# An antibody Fv against ribosomal protein bS16

The surface covered by this antibody Fv consists of a short strand, the loops around it and neighbouring helices, with charged side chains lying close to small nonpolar ones. It belongs to small ribosomal subunit protein bS16 from a Candidatus Acetothermia bacterium. All structures and changes in binding described here come from computation, not experiment.

Target sequence: MAAKIRLKKVGRKGQASYRVVVLDGRKPRDAKVVDDLGFYDPKTDPATYEVKNDAALKWLMDGAKATSAVRDILSRAGVMAAWDAAKREQVASKGK

Starting design: VH: QVQLVQSEAEVKKPGSSVKVSCKASGGSFLYLLVSWVRQAPGQGLEWMGGIIPVANLTNYAQKFQGRVTITADKSTSTAYMELSSLRSEDTAVYYCARGNESIVSSGPNVFAYWGQGTLVTVSS VL: DIQMTQSPSSLSASVGDRVTITCRASQSIWSSRNWYQQKPGKAPKLLIYAASRLDSGVPSRFSGSGSGTDFTLTISSLQPEDFATYYCQQADWPSSTFGQGTKVEIK

Predicted starting complex, target first:
């Protein structure tokens, strides 16, 4: 089962902020947080995000699936660009 | 325990090139950005560019685009910075720097570890 | 590239003084606002990352804050070992820029 990278709501209603978490790829009800990659606060302008860039890249390379909201955050941090480049590097080395 | 050990000081003539190495030990190499930052005598810090080794992904400061090439050798955990068409203004200490696995940030350019610096002197 | 303007470029202060250094970005930046300390003949040392987070082993007299284009480094009670040059950095992907530095001299 592929791990999933999602936002986990924290804070009170109307004051929501989020952790960026990795979940076991089992049933959503039974899913366990296996890593905490950082923080996202949509209430600030611009929105604030802080992530462990290397850990996020490693999870993606290990097959984790990020939600669209997480992909947007990781794109701004440069993780999605690194992941795309790493996939291309893997294909090029195998093709040789 | 993370160490970045750089190659020795060099004296170069104008118009030549220099290639500085940065060997990483004591931590992850593949996933963390390795950046190069220089400092001319009596001057401030100037980011030149960096590489994410597993991705072979490079970014360069606009000022150095076309003159700098940053590479990494994953088998030896060593990054390289090559600066071409050297001028006297390129006389500086060149540092490699990288992040830390536990640091959260909006991007990979947070420099928790620095090499000892490599003095490159460009004189005729 | 984003320009970073530090002020002041130098200052003199006494042990125990509160010192504030300001950095201004030429445009809005996301969240990576970092501070480094550099002593003569040494590589820079990370003090503060993500605007306000202290790096491991950094004394609590150092603090960072900021909003919009402006952010600050504060030393609440200057110590003799704080004689150094301080650099701000913006680190929004894909590039990075440093401020020109602030030299802190202890009188």
């Amino acid at each position: 089962m592929a791990a999933k990278i999602r936002l986990k709501k924290v804070g009170r209603k109307g004051q929501a902020s989020y952790r960026v978490v990795v979940l076991d790829g089992r049933k959503p009800r039974d899913a366990k947080v296996v890593d905490d990659l950082g923080f996202y606060d949509p209430k600030t302008d611009p929105a604030t995000y802080e992530v462990k860039n290397d850990a996020a890249l490693k999870w993606l390379m290990d097959g984790a699936k990020a939600t669209s909201a997480v992909r947007d955050i990781l794109s701004r941090a440069g993780v999605m660009a690194a992941w795309d480049a790493a996939k291309r590097e893997q294909v090029a080395s195998k093709g040789k | 325990q993370v160490q970045l050990v750089q190659s020795e000081a060099e004296v170069k003539k104008p118009g030549s090139s220099v290639k500085v190495s940065c060997k990483a030990s004591g931590g992850s190499f593949l996933y963390l950005l390795v950046s190069w930052v220089r400092q001319a005598p009596g001057q401030g810090l100037e980011w030149m560019g960096g590489i994410i080794p597993v991705a072979n992904l490079t970014n360069y400061a606009q000022k150095f685009q076309g003159r700098v090439t940053i590479t990494a050798d994953k088998s030896t955990s060593t990054a390289y910075m090559e600066l071409s068409s050297l001028r006297s203004e390129d006389t500086a200490v060149y540092y490699c720097a990288r992040g830390n696995e536990s640091i959260v940030s909006s991007g990979p350019n947070v420099f928790a570890y620095w090499g000892q610096g490599t003095l490159v002197t460009v004189s005729s | 590239d984003i320009q970073m303007t530090q002020s002041p470029s130098s200052l003199s202060a006494s042990v125990g003084d509160r010192v504030t250094i300001t950095c201004r970005a030429s445009q809005s930046i996301w969240s990576s606002r970092n501070w480094y300390q550099q002593k003569p003949g040494k590589a820079p040392k990370l003090l503060i990352y993500a605007a306000s987070r202290l790096d491991s082993g950094v004394p609590s007299r150092f603090s960072g804050s900021g909003s919009g284009t402006d952010f600050t480094l504060t030393i609440s009670s200057l110590q003799p070992e704080d004689f150094a040059t301080y650099y701000c950095q913006q680190a929004d992907w894909p590039s990075s820029t440093f401020g020109q530095g602030t030299k802190v001299e202890i009188k």

Numbering runs sequentially along each chain and follows no antibody scheme. Binder residues are labelled VH or VL, and unlabelled residues belong to the target. Each mutant is built on, and compared with, the working design, meaning the best so far.

1. The first mutant changes VH leucine 32 to phenylalanine and VH serine 106 to glycine. The leucine rests against Asp54, while the serine lies on Tyr49 and forms a backbone hydrogen bond with it. The predicted binding outcome, relative to the starting design, is a large loss. No reliable bound arrangement emerges. A bulkier ring or a more flexible CDR-H3 could be responsible.

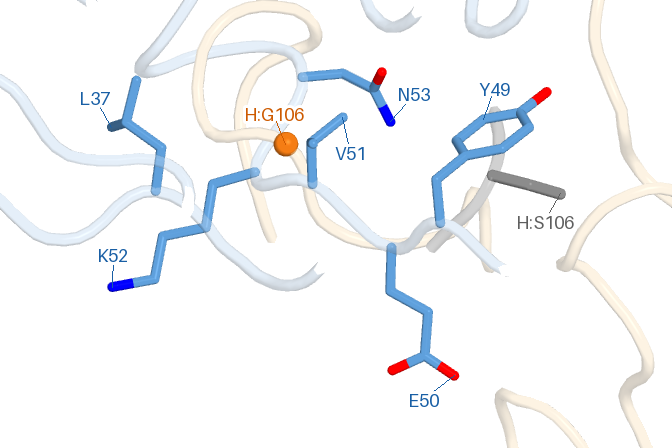
VH serine 106 to glycine, overlaid on the earlier pose near Tyr49, Glu50 and Val51, with the old side chain gray, the new residue orange and target residues blue. Dashes in these pictures mark polar contacts in a single prediction; the text goes by what most predictions agree on, which may be fewer bonds.

2. VH tyrosine 31 to phenylalanine is paired with VH leucine 32 to phenylalanine. The tyrosine spreads across Asp54, Leu57, Lys58 and Met61, and the leucine touches Asp54. Put simply, the pair is predicted to make the binder stick much less tightly. Both rings still meet Asp54, but VH Phe31 no longer reaches Met61, and other contacts shift. These modest differences hardly explain so large an effect.

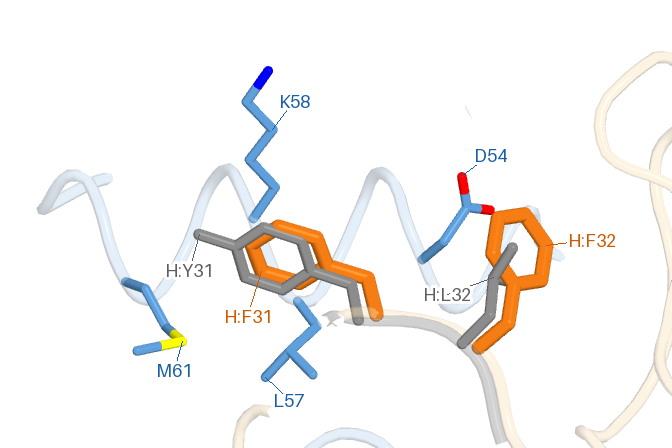
VH tyrosine 31 and leucine 32, each changed to phenylalanine, beside Asp54, Leu57, Lys58 and Met61.

3. This mutant combines VH valine 54 to tyrosine, VH serine 106 to arginine and VH proline 108 to arginine. The valine contacts Met61, the serine contacts Tyr49, and the proline grazes Asn53 and Ala77. Following these mutations, the modelled complex is far less stable. The binder has no well-defined placement, perhaps because three larger side chains, two of them charged, crowd the interface.

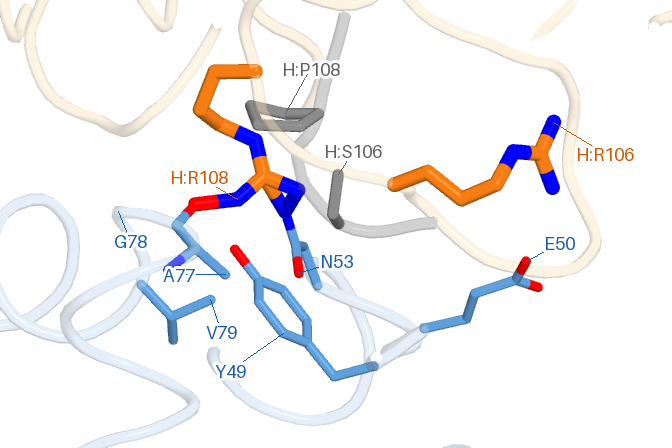
VH serine 106 and proline 108, each changed to arginine, near Tyr49, Glu50, Asn53 and Ala77.

4. VH tyrosine 31 to aspartate accompanies VL serine 31 to threonine. The tyrosine covers the patch around Leu57, and the serine hydrogen-bonds to the backbone of Tyr49. Against the working design, the computed outcome is a heavy loss. The bound geometry is uncertain. Replacing a broad ring with a negative charge near Asp54 is a plausible cause, although the threonine may contribute.

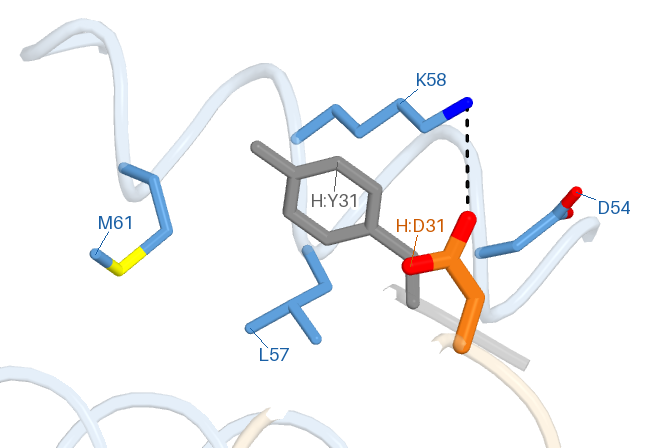
VH tyrosine 31 to aspartate, with Asp54, Leu57, Lys58 and Met61.

5. VH tyrosine 31 to serine comes with VH serine 105 to aspartate. The tyrosine lies over Leu57 and its neighbours, while the serine pairs backbone to backbone with Val51 and hydrogen-bonds to Asn53. This binder is expected to hold the target far less tightly. It finds no dependable position. Serine probably covers too little of the helix, and aspartate may be unwelcome near the acidic Glu50 and Asp54.

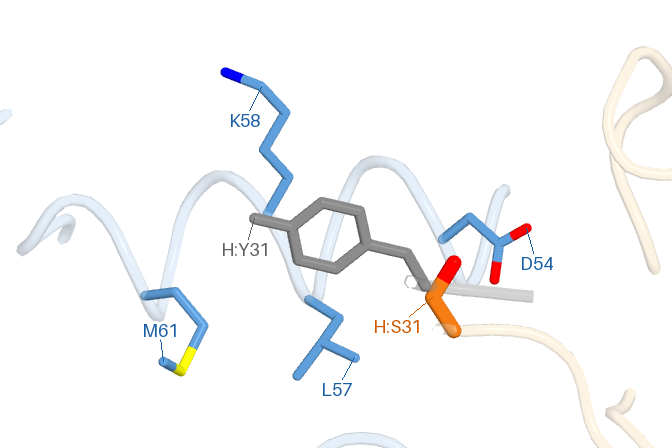
VH tyrosine 31 to serine, facing Asp54, Leu57, Lys58 and Met61.

6. The next mutations are VH isoleucine 103 to methionine and VL tryptophan 93 to isoleucine. The isoleucine only brushes Val51 and Lys52, whereas the tryptophan rests on Ala77 and Gly78. After the exchange, the complex is predicted to be much less stable. Its structure cannot be assigned with confidence. Alanine and glycine leave a shallow surface that may suit a flat ring better than a branched chain, but the two mutations are not separated.

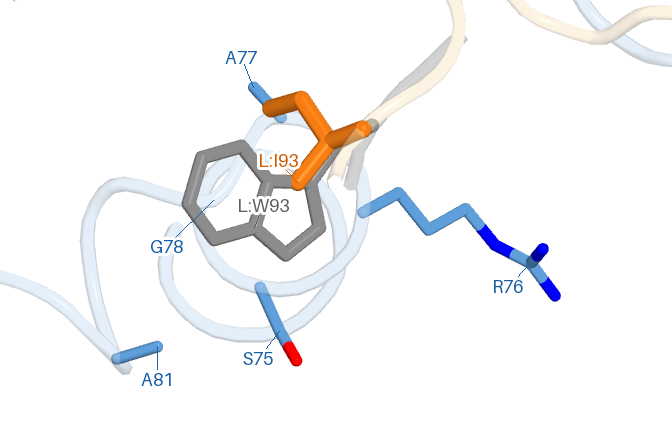
VL tryptophan 93 to isoleucine, overlaid on the earlier pose near Arg76, Ala77, Gly78 and Ala81.

7. VH proline 108 to tyrosine is joined by VL aspartate 92 to serine. The proline makes glancing contact with Asn53 and Ala77, and the aspartate has no lasting partner on the target. The predicted outcome for binding is a gain, and this mutant becomes the working design. VH Tyr108 settles against Asn53, Gly78 and Val79, while VL Ser92 still makes no steady contact. The ring probably fills space that proline leaves open, though removing the VL charge could help indirectly.

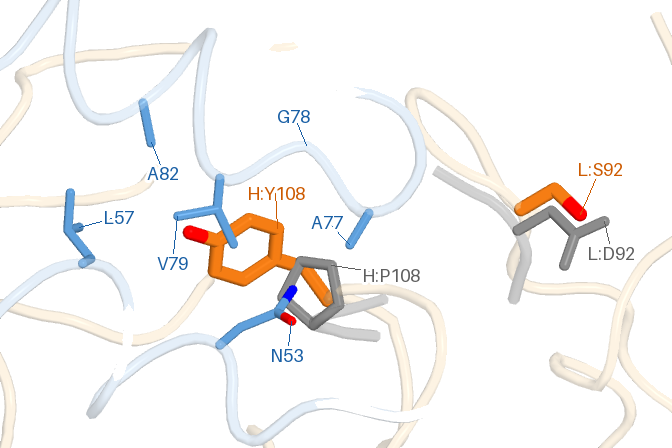
VH proline 108 to tyrosine and VL aspartate 92 to serine, with Asn53, Ala77, Gly78 and Val79.

8. This mutant carries VH leucine 57 to tryptophan and VH tyrosine 108 to glutamine. The leucine covers Ala81, Ala82 and Ala85, and the tyrosine spans Asn53, Gly78 and Val79. In the prediction, the binder sticks much less tightly. Tryptophan meets the same three alanines, but glutamine keeps only Asn53, and some packing elsewhere disappears. Uncovering Gly78 and Val79 is a likely cost, and the tryptophan's bulk may be another.

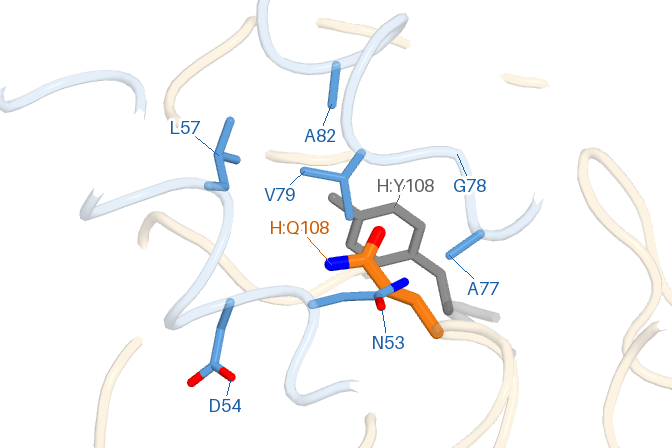
VH tyrosine 108 to glutamine, near Asn53, Gly78 and Val79.

9. VH valine 104 to proline is combined with VH tyrosine 108 to phenylalanine. The valine lies along Glu50, Val51 and Lys52, and the tyrosine against Asn53, Gly78 and Val79. With these mutations, the modelled complex is more stable, and both are carried forward. Each new residue keeps its predecessor's partners, while VL Ala50 gains contact with Glu50 and VH Glu101 loses its packing on the like-charged Asp54. Proline may stiffen the loop in a useful shape, and the tyrosine hydroxyl appears dispensable.

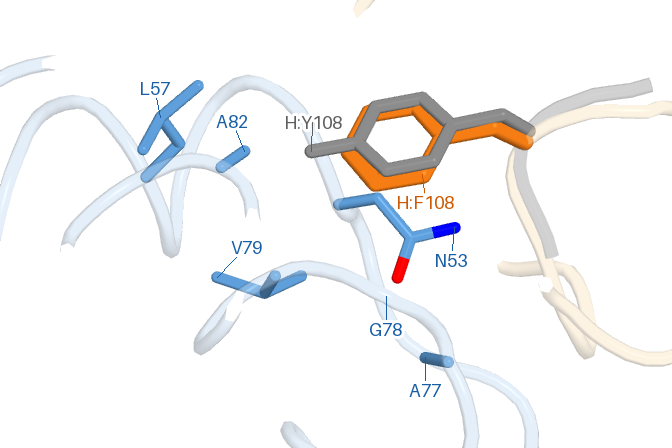
VH tyrosine 108 to phenylalanine, beside Asn53, Ala77, Gly78 and Val79.

10. Here the mutations are VH tyrosine 31 to asparagine, VH leucine 57 to serine and VH phenylalanine 108 to glutamine. The old residues cover, respectively, the Leu57 patch, the alanines around Ala82, and Gly78 with its neighbours. Compared with the working design, the predicted outcome is a severe loss. No convincing complex forms in the model, presumably because smaller, polar side chains strip away packing at three sites together.

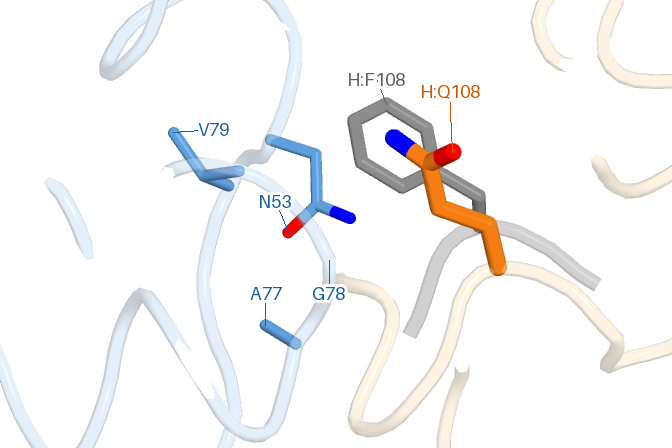
VH phenylalanine 108 to glutamine, with Asn53, Ala77, Gly78 and Val79.

11. VH proline 104 to leucine, VH serine 106 to proline and VL serine 96 to alanine come together. The proline sits along Glu50 to Lys52, the VH serine bonds to Tyr49, and the VL serine has no regular target contact. The binder is computed to grip far less tightly. Its placement is unresolved. Proline lacks both a backbone NH and a hydroxyl, so moving it to VH position 106 may disrupt the loop's shape and hydrogen bonds.

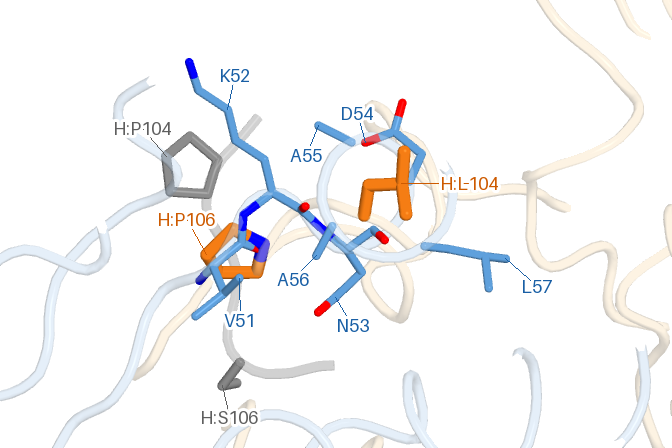
VH proline 104 to leucine and serine 106 to proline, overlaid on the earlier pose near Val51, Lys52, Asn53 and Asp54.

12. This mutant changes VH tyrosine 31 to histidine, VH phenylalanine 108 to leucine and VL arginine 53 to histidine. The tyrosine touches Asp54, Leu57 and Lys58, the phenylalanine touches Asn53, Gly78 and Val79, and the arginine forms a salt bridge with Glu50. The resulting complex is predicted to be far less stable. VH His31 keeps the tyrosine's partners, but VH Leu108 retains only Asn53 and VL His53 disengages. A new backbone hydrogen bond between VH Ser106 and Glu50 apparently cannot offset the missing ring and salt bridge.

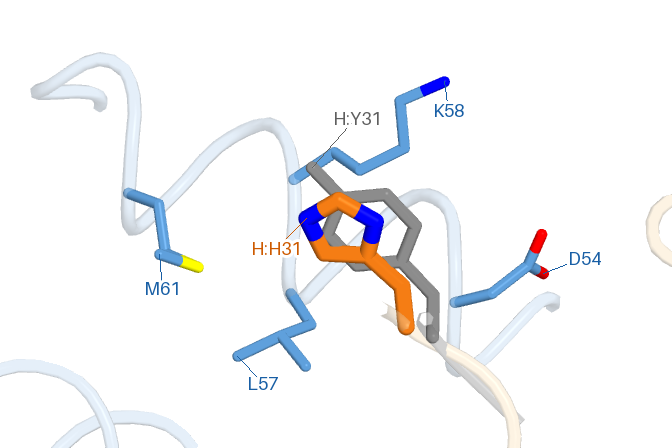
VH tyrosine 31 to histidine, next to Asp54, Leu57, Lys58 and Met61.

13. VH leucine 32 to isoleucine, VH proline 104 to phenylalanine and VL isoleucine 29 to phenylalanine are made together. The leucine contacts Asp54, the proline contacts Glu50 to Lys52, and the isoleucine skims Pro46. The computed outcome relative to the working design is a loss. VH Phe104 extends its reach to Leu37 and Gly38, while the other two residues keep their contacts. Wider contact evidently need not help, and giving up proline's rigidity may outweigh it.

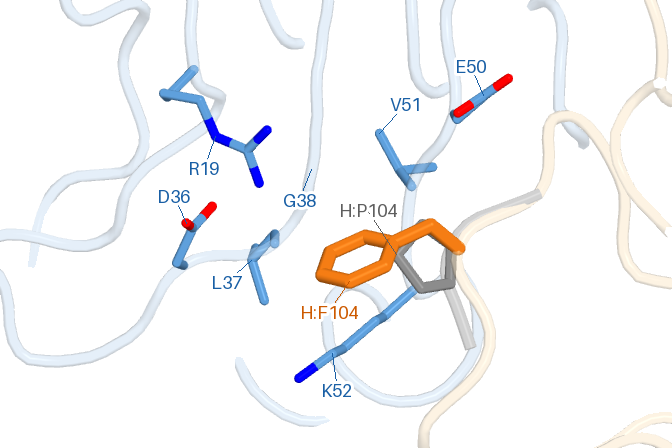
VH proline 104 to phenylalanine, among Leu37, Gly38, Glu50, Val51 and Lys52.

14. VH serine 102 to glycine is paired with VL alanine 50 to glycine. The serine makes a backbone hydrogen bond with Asp54, and the alanine leans on Glu50. Put simply, the binder is expected to stick about as tightly as before, and the working design is retained. The hydrogen bond survives, while contact with Glu50 becomes faint. Neither small side chain seems to contribute much.

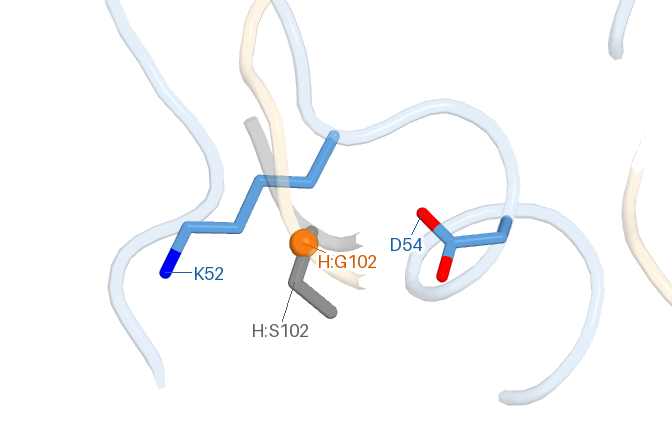
VH serine 102 to glycine, near Lys52 and Asp54.

15. This mutant brings together VH leucine 33 to methionine, VH alanine 55 to glycine and VH serine 105 to threonine. The leucine has no consistent target contact, the alanine rests on Ala82, Ala85 and Ala86, and the serine pairs with the Val51 backbone. Following these mutations, the predicted complex is more stable, and all three are kept. Threonine preserves the pairing and restores the Asn53 hydrogen bond seen in the starting design, while methionine stays out of contact. Glycine touches its helix only lightly, but VH Ile52 now meets Ala82, VH Val54 moves from Met61 to Ala86, and VH Asn56 hydrogen-bonds to Glu89. One hydrogen bond between VH Ser106 and Tyr49 is lost. Glycine may let CDR-H2 reseat on the helix, though no mutation can be credited alone.

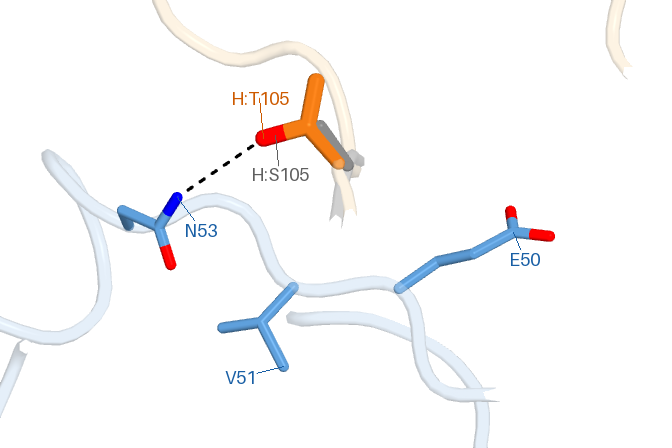
VH serine 105 to threonine, with Glu50, Val51 and Asn53.

Mutant 15 is the best design overall, with a confidently modelled interface and predicted binding far better than at the start. It carries VH Met33, Gly55, Pro104, Thr105 and Phe108, together with VL Ser92.

Final design: VH: QVQLVQSEAEVKKPGSSVKVSCKASGGSFLYLMVSWVRQAPGQGLEWMGGIIPVGNLTNYAQKFQGRVTITADKSTSTAYMELSSLRSEDTAVYYCARGNESIPTSGFNVFAYWGQGTLVTVSS VL: DIQMTQSPSSLSASVGDRVTITCRASQSIWSSRNWYQQKPGKAPKLLIYAASRLDSGVPSRFSGSGSGTDFTLTISSLQPEDFATYYCQQASWPSSTFGQGTKVEIK

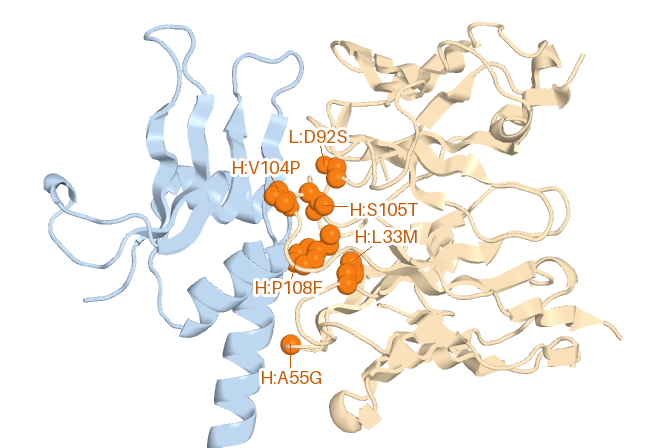
The whole final complex, with the target pale blue, the binder pale orange and side chains that differ from the start as orange spheres.

For this target, the predictions favor a CDR-H3 that hydrogen-bonds along Tyr49 to Asn53, with proline at VH 104, a small hydroxyl side chain at VH 105, and serine and glycine at VH 106 and 107. They favor an aromatic ring at VH 108 over Gly78 and Val79, where glutamine and leucine lose contact. Around this centre, the best models keep VH Tyr31 on Asp54 and Leu57, VH Leu32 on Asp54, VL Trp30 on Tyr49 and Arg76, and VL Trp93 on Ala77 and Gly78. The alanine-rich helix takes aliphatic side chains at VH 52, 54 and 57, with glycine at VH 55. Positive charges complete the interface, VL Arg53 pairing with Glu50 and VH Lys74 with Glu89.

The predictions disfavor replacing VH Tyr31 or Ser106, putting phenylalanine at VH 32, adding charge at VH 105 to 108, and trading the interface's rings for smaller or polar groups. Because every mutant carries several mutations, these preferences are inferences from combinations.